Mutating an antibody Fv against a DUF971 domain protein

The surface this antibody covered on its target, a DUF971 domain-containing protein from Chitinibacteraceae, was built largely from strands and a loop. One strand lay near the amino terminus, and another, mixing polar and aliphatic side chains, led into a pair of adjacent tyrosines.

Target sequence: MNPVQLELTPKVLRVSWADLRAEFSFPQLRAECRCTECQAAWLQGEKPDIQPGLVVRDITLIGYYAIQLHFSDGHERGIFPWDYLYKLAINH

Starting Fv: VH: QVQLQESGPGLVKPSETLSLTCSISGVSRRLYRDSWIRQSPGKGLEWIGYIYSNRRTDYNPSLKSRLTISVDTSKNQFSLKITSVTAADTAVYYCASIILGEDLVGLYWGQGTPVTVSS VL: EIVLTQSPATLSVSPGGRASLSCRASQSIDFFLSWYQQKPGQAPRLVIYGVSNRFTDISPRFSGSRSGTDFNLTISRMQSGDFAVYFCQQELGGTATFGQGTKLEIK

This is the structural model for those sequences.
Amino acid sequence: MNPVQLELTPKVLRVSWADLRAEFSFPQLRAECRCTECQAAWLQGEKPDIQPGLVVRDITLIGYYAIQLHFSDGHERGIFPWDYLYKLAINH
Amino acid sequence: QVQLQESGPGLVKPSETLSLTCSISGVSRRLYRDSWIRQSPGKGLEWIGYIYSNRRTDYNPSLKSRLTISVDTSKNQFSLKITSVTAADTAVYYCASIILGEDLVGLYWGQGTPVTVSS
Amino acid sequence: EIVLTQSPATLSVSPGGRASLSCRASQSIDFFLSWYQQKPGQAPRLVIYGVSNRFTDISPRFSGSRSGTDFNLTISRMQSGDFAVYFCQQELGGTATFGQGTKLEIK
């Protein structure tokens, strides 16, 4: 499900679909990263040390269905499908 | 309405540089991933490379040493250059783009432009 | 390099029938698999992205699925406009490859 609008602000990522608008804090997005490295860490019981000042510096479109978020902690492997972002939005 | 149109010479001599431009109309682009793809009877569809709105590129490793993709945001265009061409570069060349404009994420293809490499 | 192998090379189906096209990846590509339709003289047209999501205005007769590294495109109630060449495409890791194509032709 592709969004209608996307906005990156200094504190949040705003994503709007036809039926739903959501704001995601950058620490939330970092905690919800499902890249291979993050998933491996979670399987070992490790959690990322997410700093309060974490920001998303840049966004890259990945195919028709995802964005890559470039976090200020140097973590740039985070790919977030629109469907995953939508699922995160409705589960709050 | 968003449209992509390839342009450039249809005939290129061996060892010279293939140069194509994709013109994008009908949208003001905020984020994008621009692509070149080619198709030949012998090789089918072959991805050439991407250029992103932040100007990062990803190139097909088999073409990387001869390949340049660039964007001119003032003209809403992106381009392809392949140096030292051979007959193996004969193909129909397509531009494509994933674009986030004001309100829409969309995928758009050009109609394709044939390029022949021949003496 | 990730290789996509499509089968069969050619599939003959009667109008109103059901087609099932296979794409096998040489390694895990997660959900980074799309299907394109191409008719003679035209650019490829996206039909399925992210394994199973239909592109804009694509009929519900088209569906995609995955089992491990095996991917399938299914077209039910085949119509005349569905006879074309179909390609799978992967985009894992910022690069892309296409399968060699399956020609879907009238039986």

All structures and effects here were computed, with each verdict coming from a model's assessment of the interface and none from an assay. Numbering runs sequentially along each chain, without an antibody scheme, and binder residues are labelled heavy or light. Each candidate was made from the baseline, the best design up to that point, and compared with it.

The first candidate was heavy p.Tyr52Trp + p.Ile98Glu. The tyrosine, in CDR-H2, had rested on target Thr60, and the isoleucine, in CDR-H3, on target Leu61 and Gly63. The pair was predicted to weaken binding and was dropped. No reliable pose emerged. Burying a carboxylate against leucine could have been costly, although the bulkier tryptophan may also have contributed.

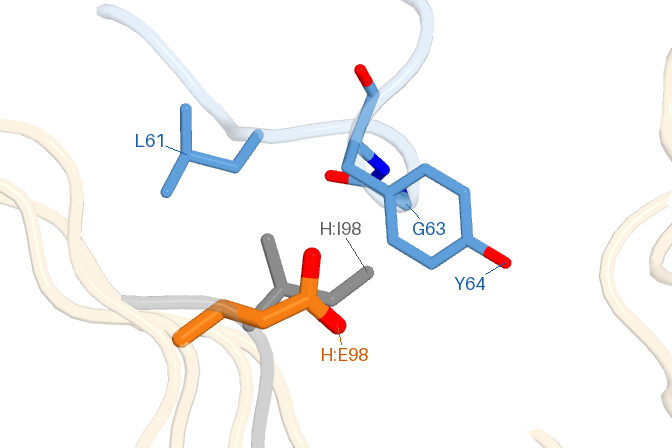
Heavy p.Ile98Glu near target Leu61, Gly63 and Tyr64, with the old side chain gray, the new one orange and target residues blue. In every panel, a dashed line is a polar contact in that particular model; the description keeps to bonds found in a majority of the models.

In heavy p.Leu31Val + light p.Glu91Arg, the CDR-H1 leucine had lain against target Ile59 and Leu61, while the CDR-L3 glutamate had hydrogen-bonded to target Tyr65. This combination was predicted to be deleterious. The complex could not be modelled with confidence, so shorter hydrophobic reach and the loss of a hydrogen-bond acceptor remained only possible explanations.

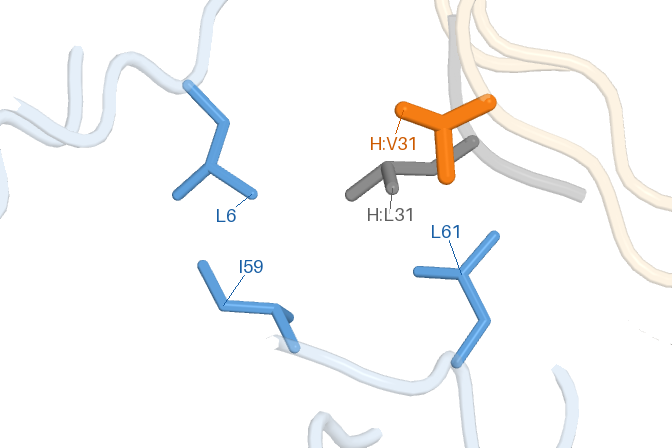
Heavy p.Leu31Val, laid onto the earlier design's pose, with target Leu6, Ile59 and Leu61.

Light p.Ser34Lys replaced a CDR-L1 serine that just grazed target Tyr65. It was predicted to diminish binding. The binder's placement became uncertain, perhaps because a long, charged side chain did not fit where the serine had.

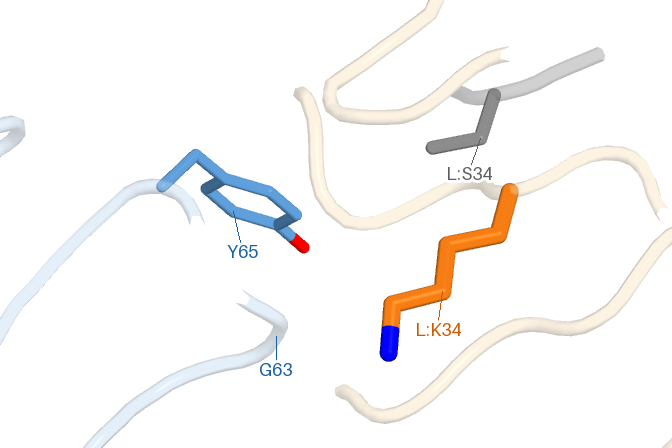
Light p.Ser34Lys with target Gly63 and Tyr65.

Heavy p.Gly106Arg added a side chain to a CDR-H3 position in faint contact with target Tyr64. The mutation was predicted to weaken binding, leaving the starting design as the baseline. Without a trustworthy pose, crowding could not be distinguished from a loop that needed glycine's flexibility.

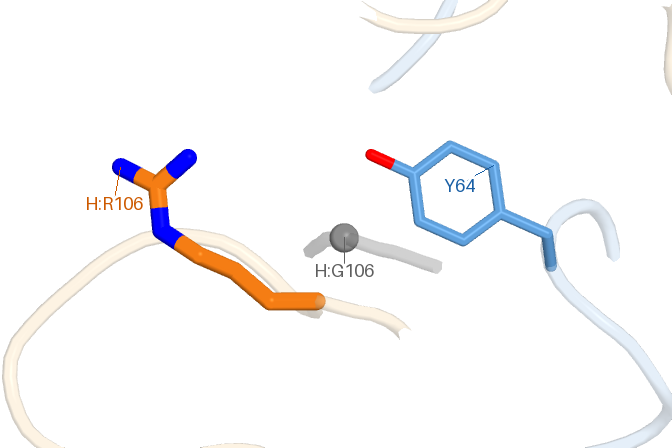
Heavy p.Gly106Arg beside target Tyr64.

Next door in CDR-H3, heavy p.Val105Phe changed a valine that sat against target Tyr64. It was predicted to boost binding and became the baseline. The phenylalanine reached target Asn2, Pro3, Leu61, Tyr64 and Trp82, and its backbone hydrogen-bonded to that tyrosine, although heavy Leu107 lost its contact there. The ring probably filled a largely nonpolar hollow that valine had been too small to span.

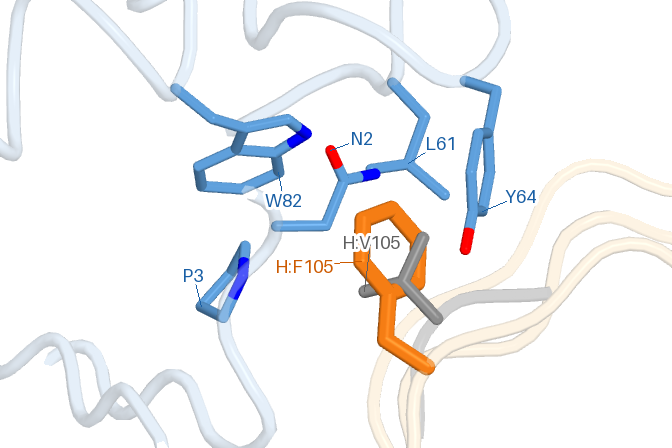
Heavy p.Val105Phe among target Asn2, Pro3, Leu61, Tyr64 and Trp82.

Heavy p.Phe105Ile exchanged that ring, with its contacts from the target's amino terminus across to Trp82, for a branched aliphatic group. The exchange was predicted to be deleterious, so phenylalanine stayed. Isoleucine kept the backbone hydrogen bond and touched target Tyr64 and Trp82, but missed Asn2, Pro3 and Leu61. New packing by heavy Leu104 and Leu107 apparently did not compensate, suggesting that the site called for size and flatness as well as hydrophobicity.

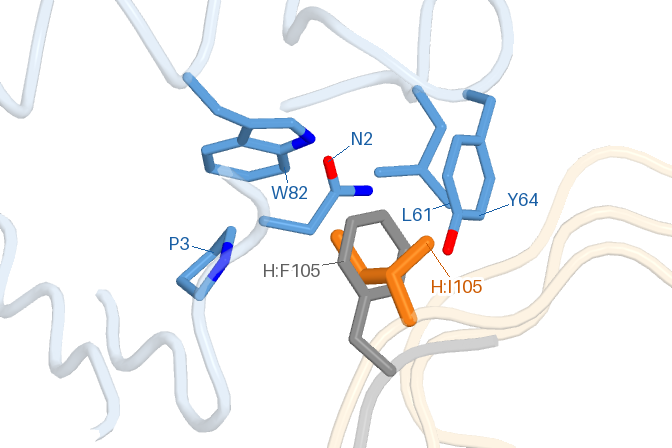
Heavy p.Phe105Ile among target Asn2, Pro3, Leu61, Tyr64 and Trp82.

Heavy p.Asn54Ser + p.Gly106Ser altered a CDR-H2 asparagine that lay against target Asp58 and hydrogen-bonded to it, along with the glycine near target Tyr64. Together they were predicted to diminish binding, and neither was kept. Each serine merely brushed its target neighbour. The lost hold on the aspartate was the visible explanation, though a cost from replacing glycine could not be excluded.

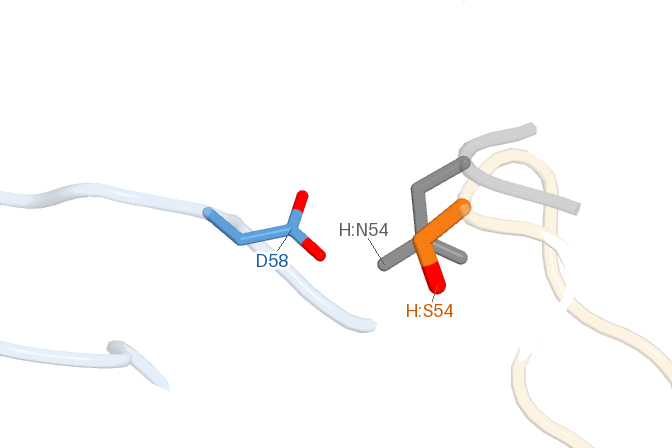
Heavy p.Asn54Ser beside target Asp58.

Heavy p.Asn54His changed the same partner of target Asp58 on its own. This candidate was predicted to strengthen binding and was carried forward. Histidine lay across target Asp58 and Thr60, with the hydrogen bond now going to the threonine. The imidazole likely covered more of this polar stretch of strand while still satisfying a hydrogen-bonding partner.

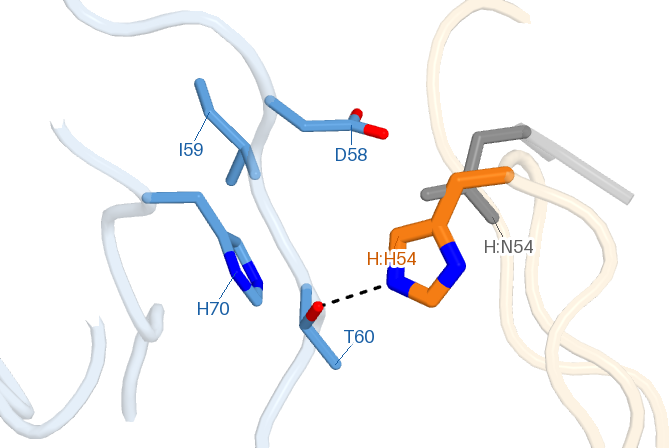
Heavy p.Asn54His with target Asp58, Ile59, Thr60 and His70.

Heavy p.Leu100Trp enlarged a CDR-H3 residue that had leaned on target Leu6. It was predicted to weaken binding severely and was discarded. The indole touched target Pro3, Gln5, Leu6 and Trp82, but its neighbours paid for this. Heavy Leu104 lost its main-chain hydrogen bond with target Val4, and heavy Phe105 lost both its contact with target Asn2 and its backbone bond to Tyr64. The extra bulk seemed to have pushed the loop out of its seat.

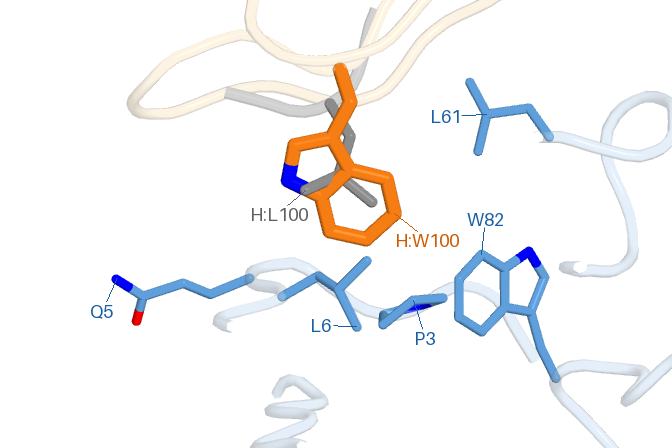
Heavy p.Leu100Trp with target Pro3, Gln5, Leu6, Leu61 and Trp82.

Heavy p.Tyr32Phe + light p.Phe55Leu involved a CDR-H1 tyrosine that scarcely reached target Leu61 and a CDR-L2 phenylalanine set against target Tyr64. The candidate was predicted to be deleterious, and the baseline stood. Heavy Phe32 remained marginal, while light Leu55 made no consistent contact. Heavy Leu107 returned to target Tyr64, but heavy Phe105 lost its backbone bond there. Removing the light-chain ring was the likelier cause, though it was never tested alone.

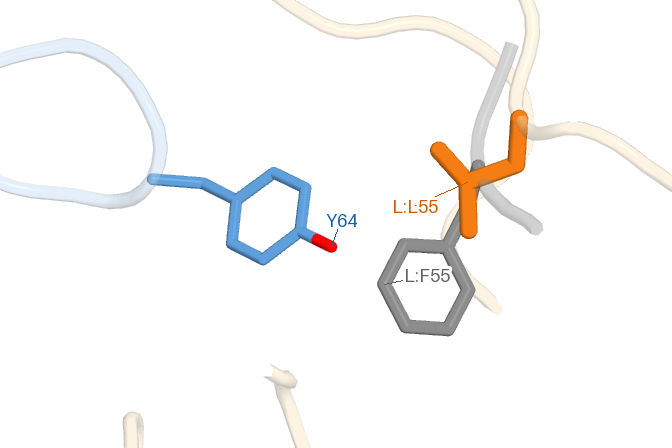
Light p.Phe55Leu beside target Tyr64.

In heavy p.Asp103Trp + light p.Phe32Met, the CDR-H3 aspartate had only skimmed target Val4 and Gln5, and the CDR-L1 phenylalanine had covered target Ile62 and Tyr65. The pair was predicted to be beneficial, and both mutations entered the baseline. Tryptophan lay over target Val4, Gln5 and Ser16, hydrogen-bonded to Gln5 and paired its backbone with that of Val4. Methionine retained only target Tyr65. The new hold on the amino-terminal strand plausibly drove the gain, but the two contributions were not separated.

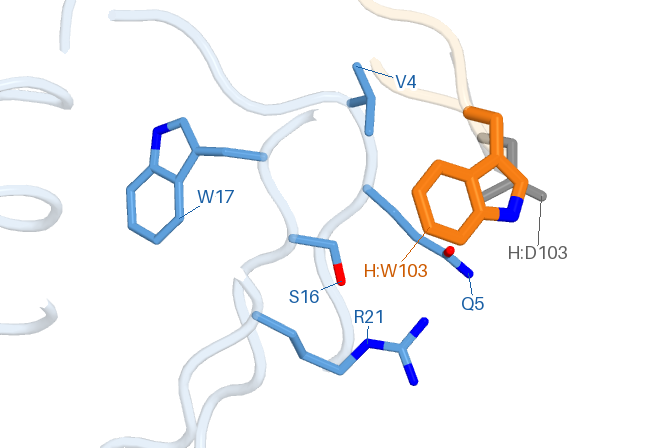
Heavy p.Asp103Trp with target Val4, Gln5, Ser16, Trp17 and Arg21.

Heavy p.His54Gly + p.Phe105Leu replaced the histidine on target Asp58 and Thr60 and the phenylalanine on target Asn2, Pro3, Tyr64 and Trp82. This was predicted to diminish binding sharply and was not retained. Glycine hardly reached the aspartate, and leucine met target Leu61, Tyr64 and Trp82 but left the amino terminus. Heavy Trp103 also lost its hold on target Val4 and its hydrogen bond to Gln5. These losses apparently outweighed new contacts from heavy Arg56, including a salt bridge to target Glu76.

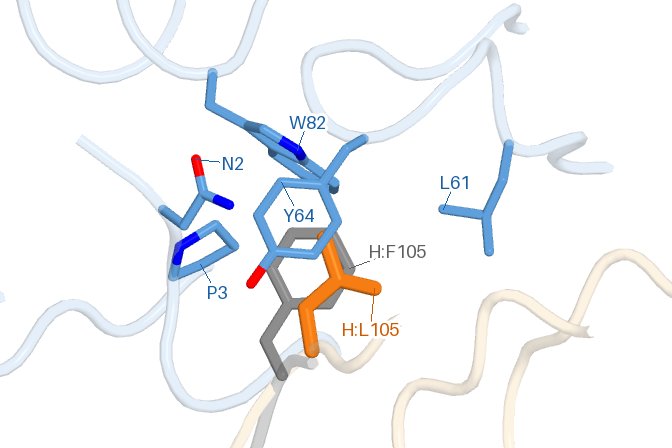
Heavy p.Phe105Leu among target Asn2, Pro3, Leu61, Tyr64 and Trp82.

Light p.Asn53Tyr changed a CDR-L2 residue with no persistent target contact. It was predicted to be roughly neutral, so asparagine stayed. The tyrosine did touch target Asp83 and hydrogen-bond to it, so contacts alone did not explain the result. A bond at the rim may simply have replaced one to water.

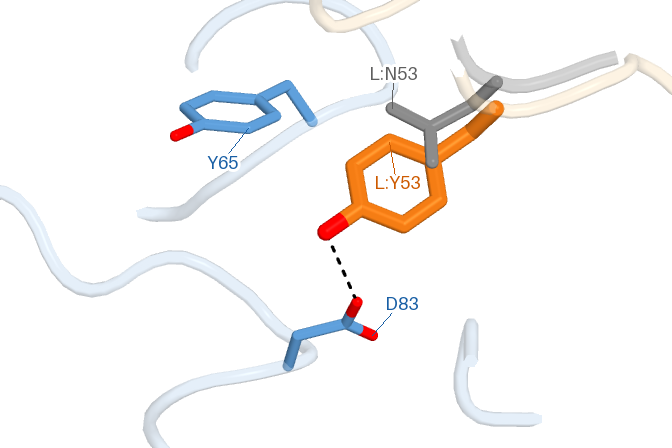
Light p.Asn53Tyr with target Tyr65 and Asp83.

Heavy p.Ile98Thr + light p.Phe31Val changed the isoleucine lying on target Leu61, Gly63 and Tyr64 and a CDR-L1 ring on target Tyr65. The combination was predicted to be strongly deleterious and was set aside. Threonine kept only target Gly63, while valine still reached Tyr65. Hydrogen bonds from heavy Trp103 to target Gln5 and from heavy Phe105 to target Tyr64 also disappeared. As with the earlier glutamate, a polar residue may have suited heavy position 98 poorly, although both candidates carried a second mutation.

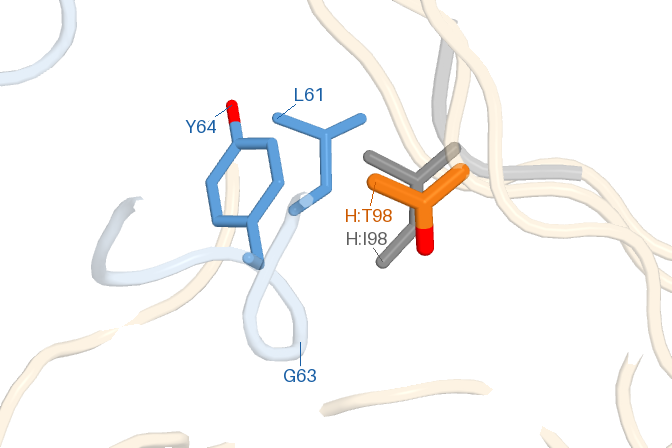
Heavy p.Ile98Thr with target Leu61, Gly63 and Tyr64.

Heavy p.Trp103Tyr + p.Phe105Thr altered the tryptophan over target Val4, Gln5 and Ser16 and the phenylalanine among target Asn2, Pro3, Tyr64 and Trp82. It was predicted to weaken binding greatly. Tyrosine only grazed target Val4, and threonine offered just a hydrogen bond to the target Pro3 backbone. Heavy Leu107 and light Leu46 met target Tyr64, but presumably could not replace so much aromatic packing.

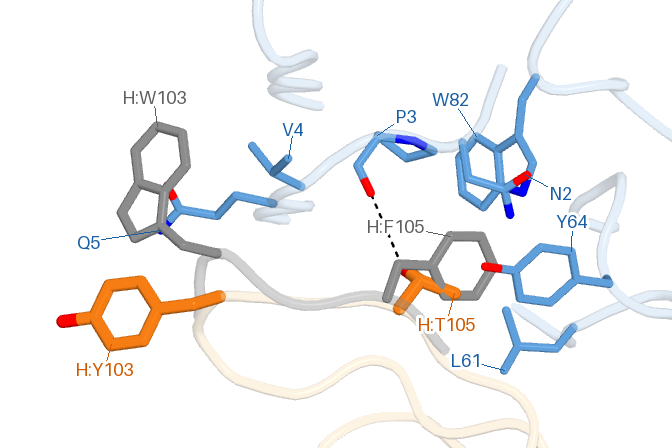
Heavy p.Trp103Tyr + p.Phe105Thr with target Asn2, Pro3, Val4, Gln5, Leu61, Tyr64 and Trp82.

The best design overall was heavy p.Asn54His + p.Asp103Trp + p.Val105Phe + light p.Phe32Met. Together these mutations were predicted to strengthen binding greatly over the start, with an interface modelled at moderate confidence.

Final Fv: VH: QVQLQESGPGLVKPSETLSLTCSISGVSRRLYRDSWIRQSPGKGLEWIGYIYSHRRTDYNPSLKSRLTISVDTSKNQFSLKITSVTAADTAVYYCASIILGEWLFGLYWGQGTPVTVSS VL: EIVLTQSPATLSVSPGGRASLSCRASQSIDFMLSWYQQKPGQAPRLVIYGVSNRFTDISPRFSGSRSGTDFNLTISRMQSGDFAVYFCQQELGGTATFGQGTKLEIK

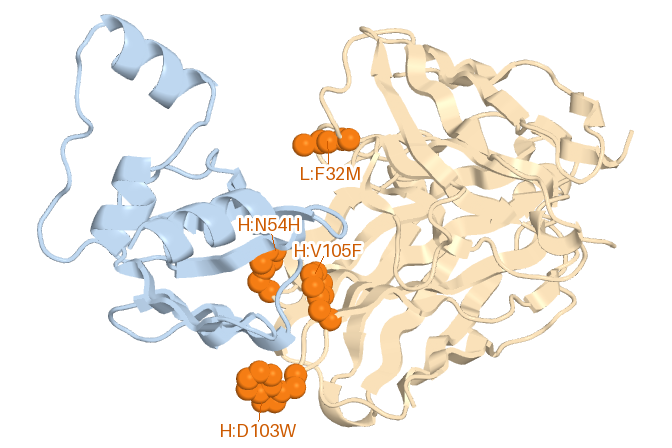
The whole final complex, with the target pale blue, the binder pale orange and side chains that differ from the start as orange spheres.

The predictions favored a CDR-H3 that bridged the target's amino-terminal strand and its Leu61, Tyr64 and Trp82 patch. Single mutations supported phenylalanine over smaller aliphatic residues at heavy 105, leucine over tryptophan at heavy 100 and, in CDR-H2, histidine at heavy 54 against target Asp58 and Thr60. Paired mutations pointed less firmly to tryptophan at heavy 103, a hydrophobic side chain at heavy 98 and an aromatic at light 55, while light Phe31, Met32 and Tyr49 covered target Tyr65. The predictions disfavored long, positively charged residues at light 34 and heavy 106, and added bulk that gained contacts at the expense of CDR-H3's backbone hydrogen bonds to target Val4 and Tyr64.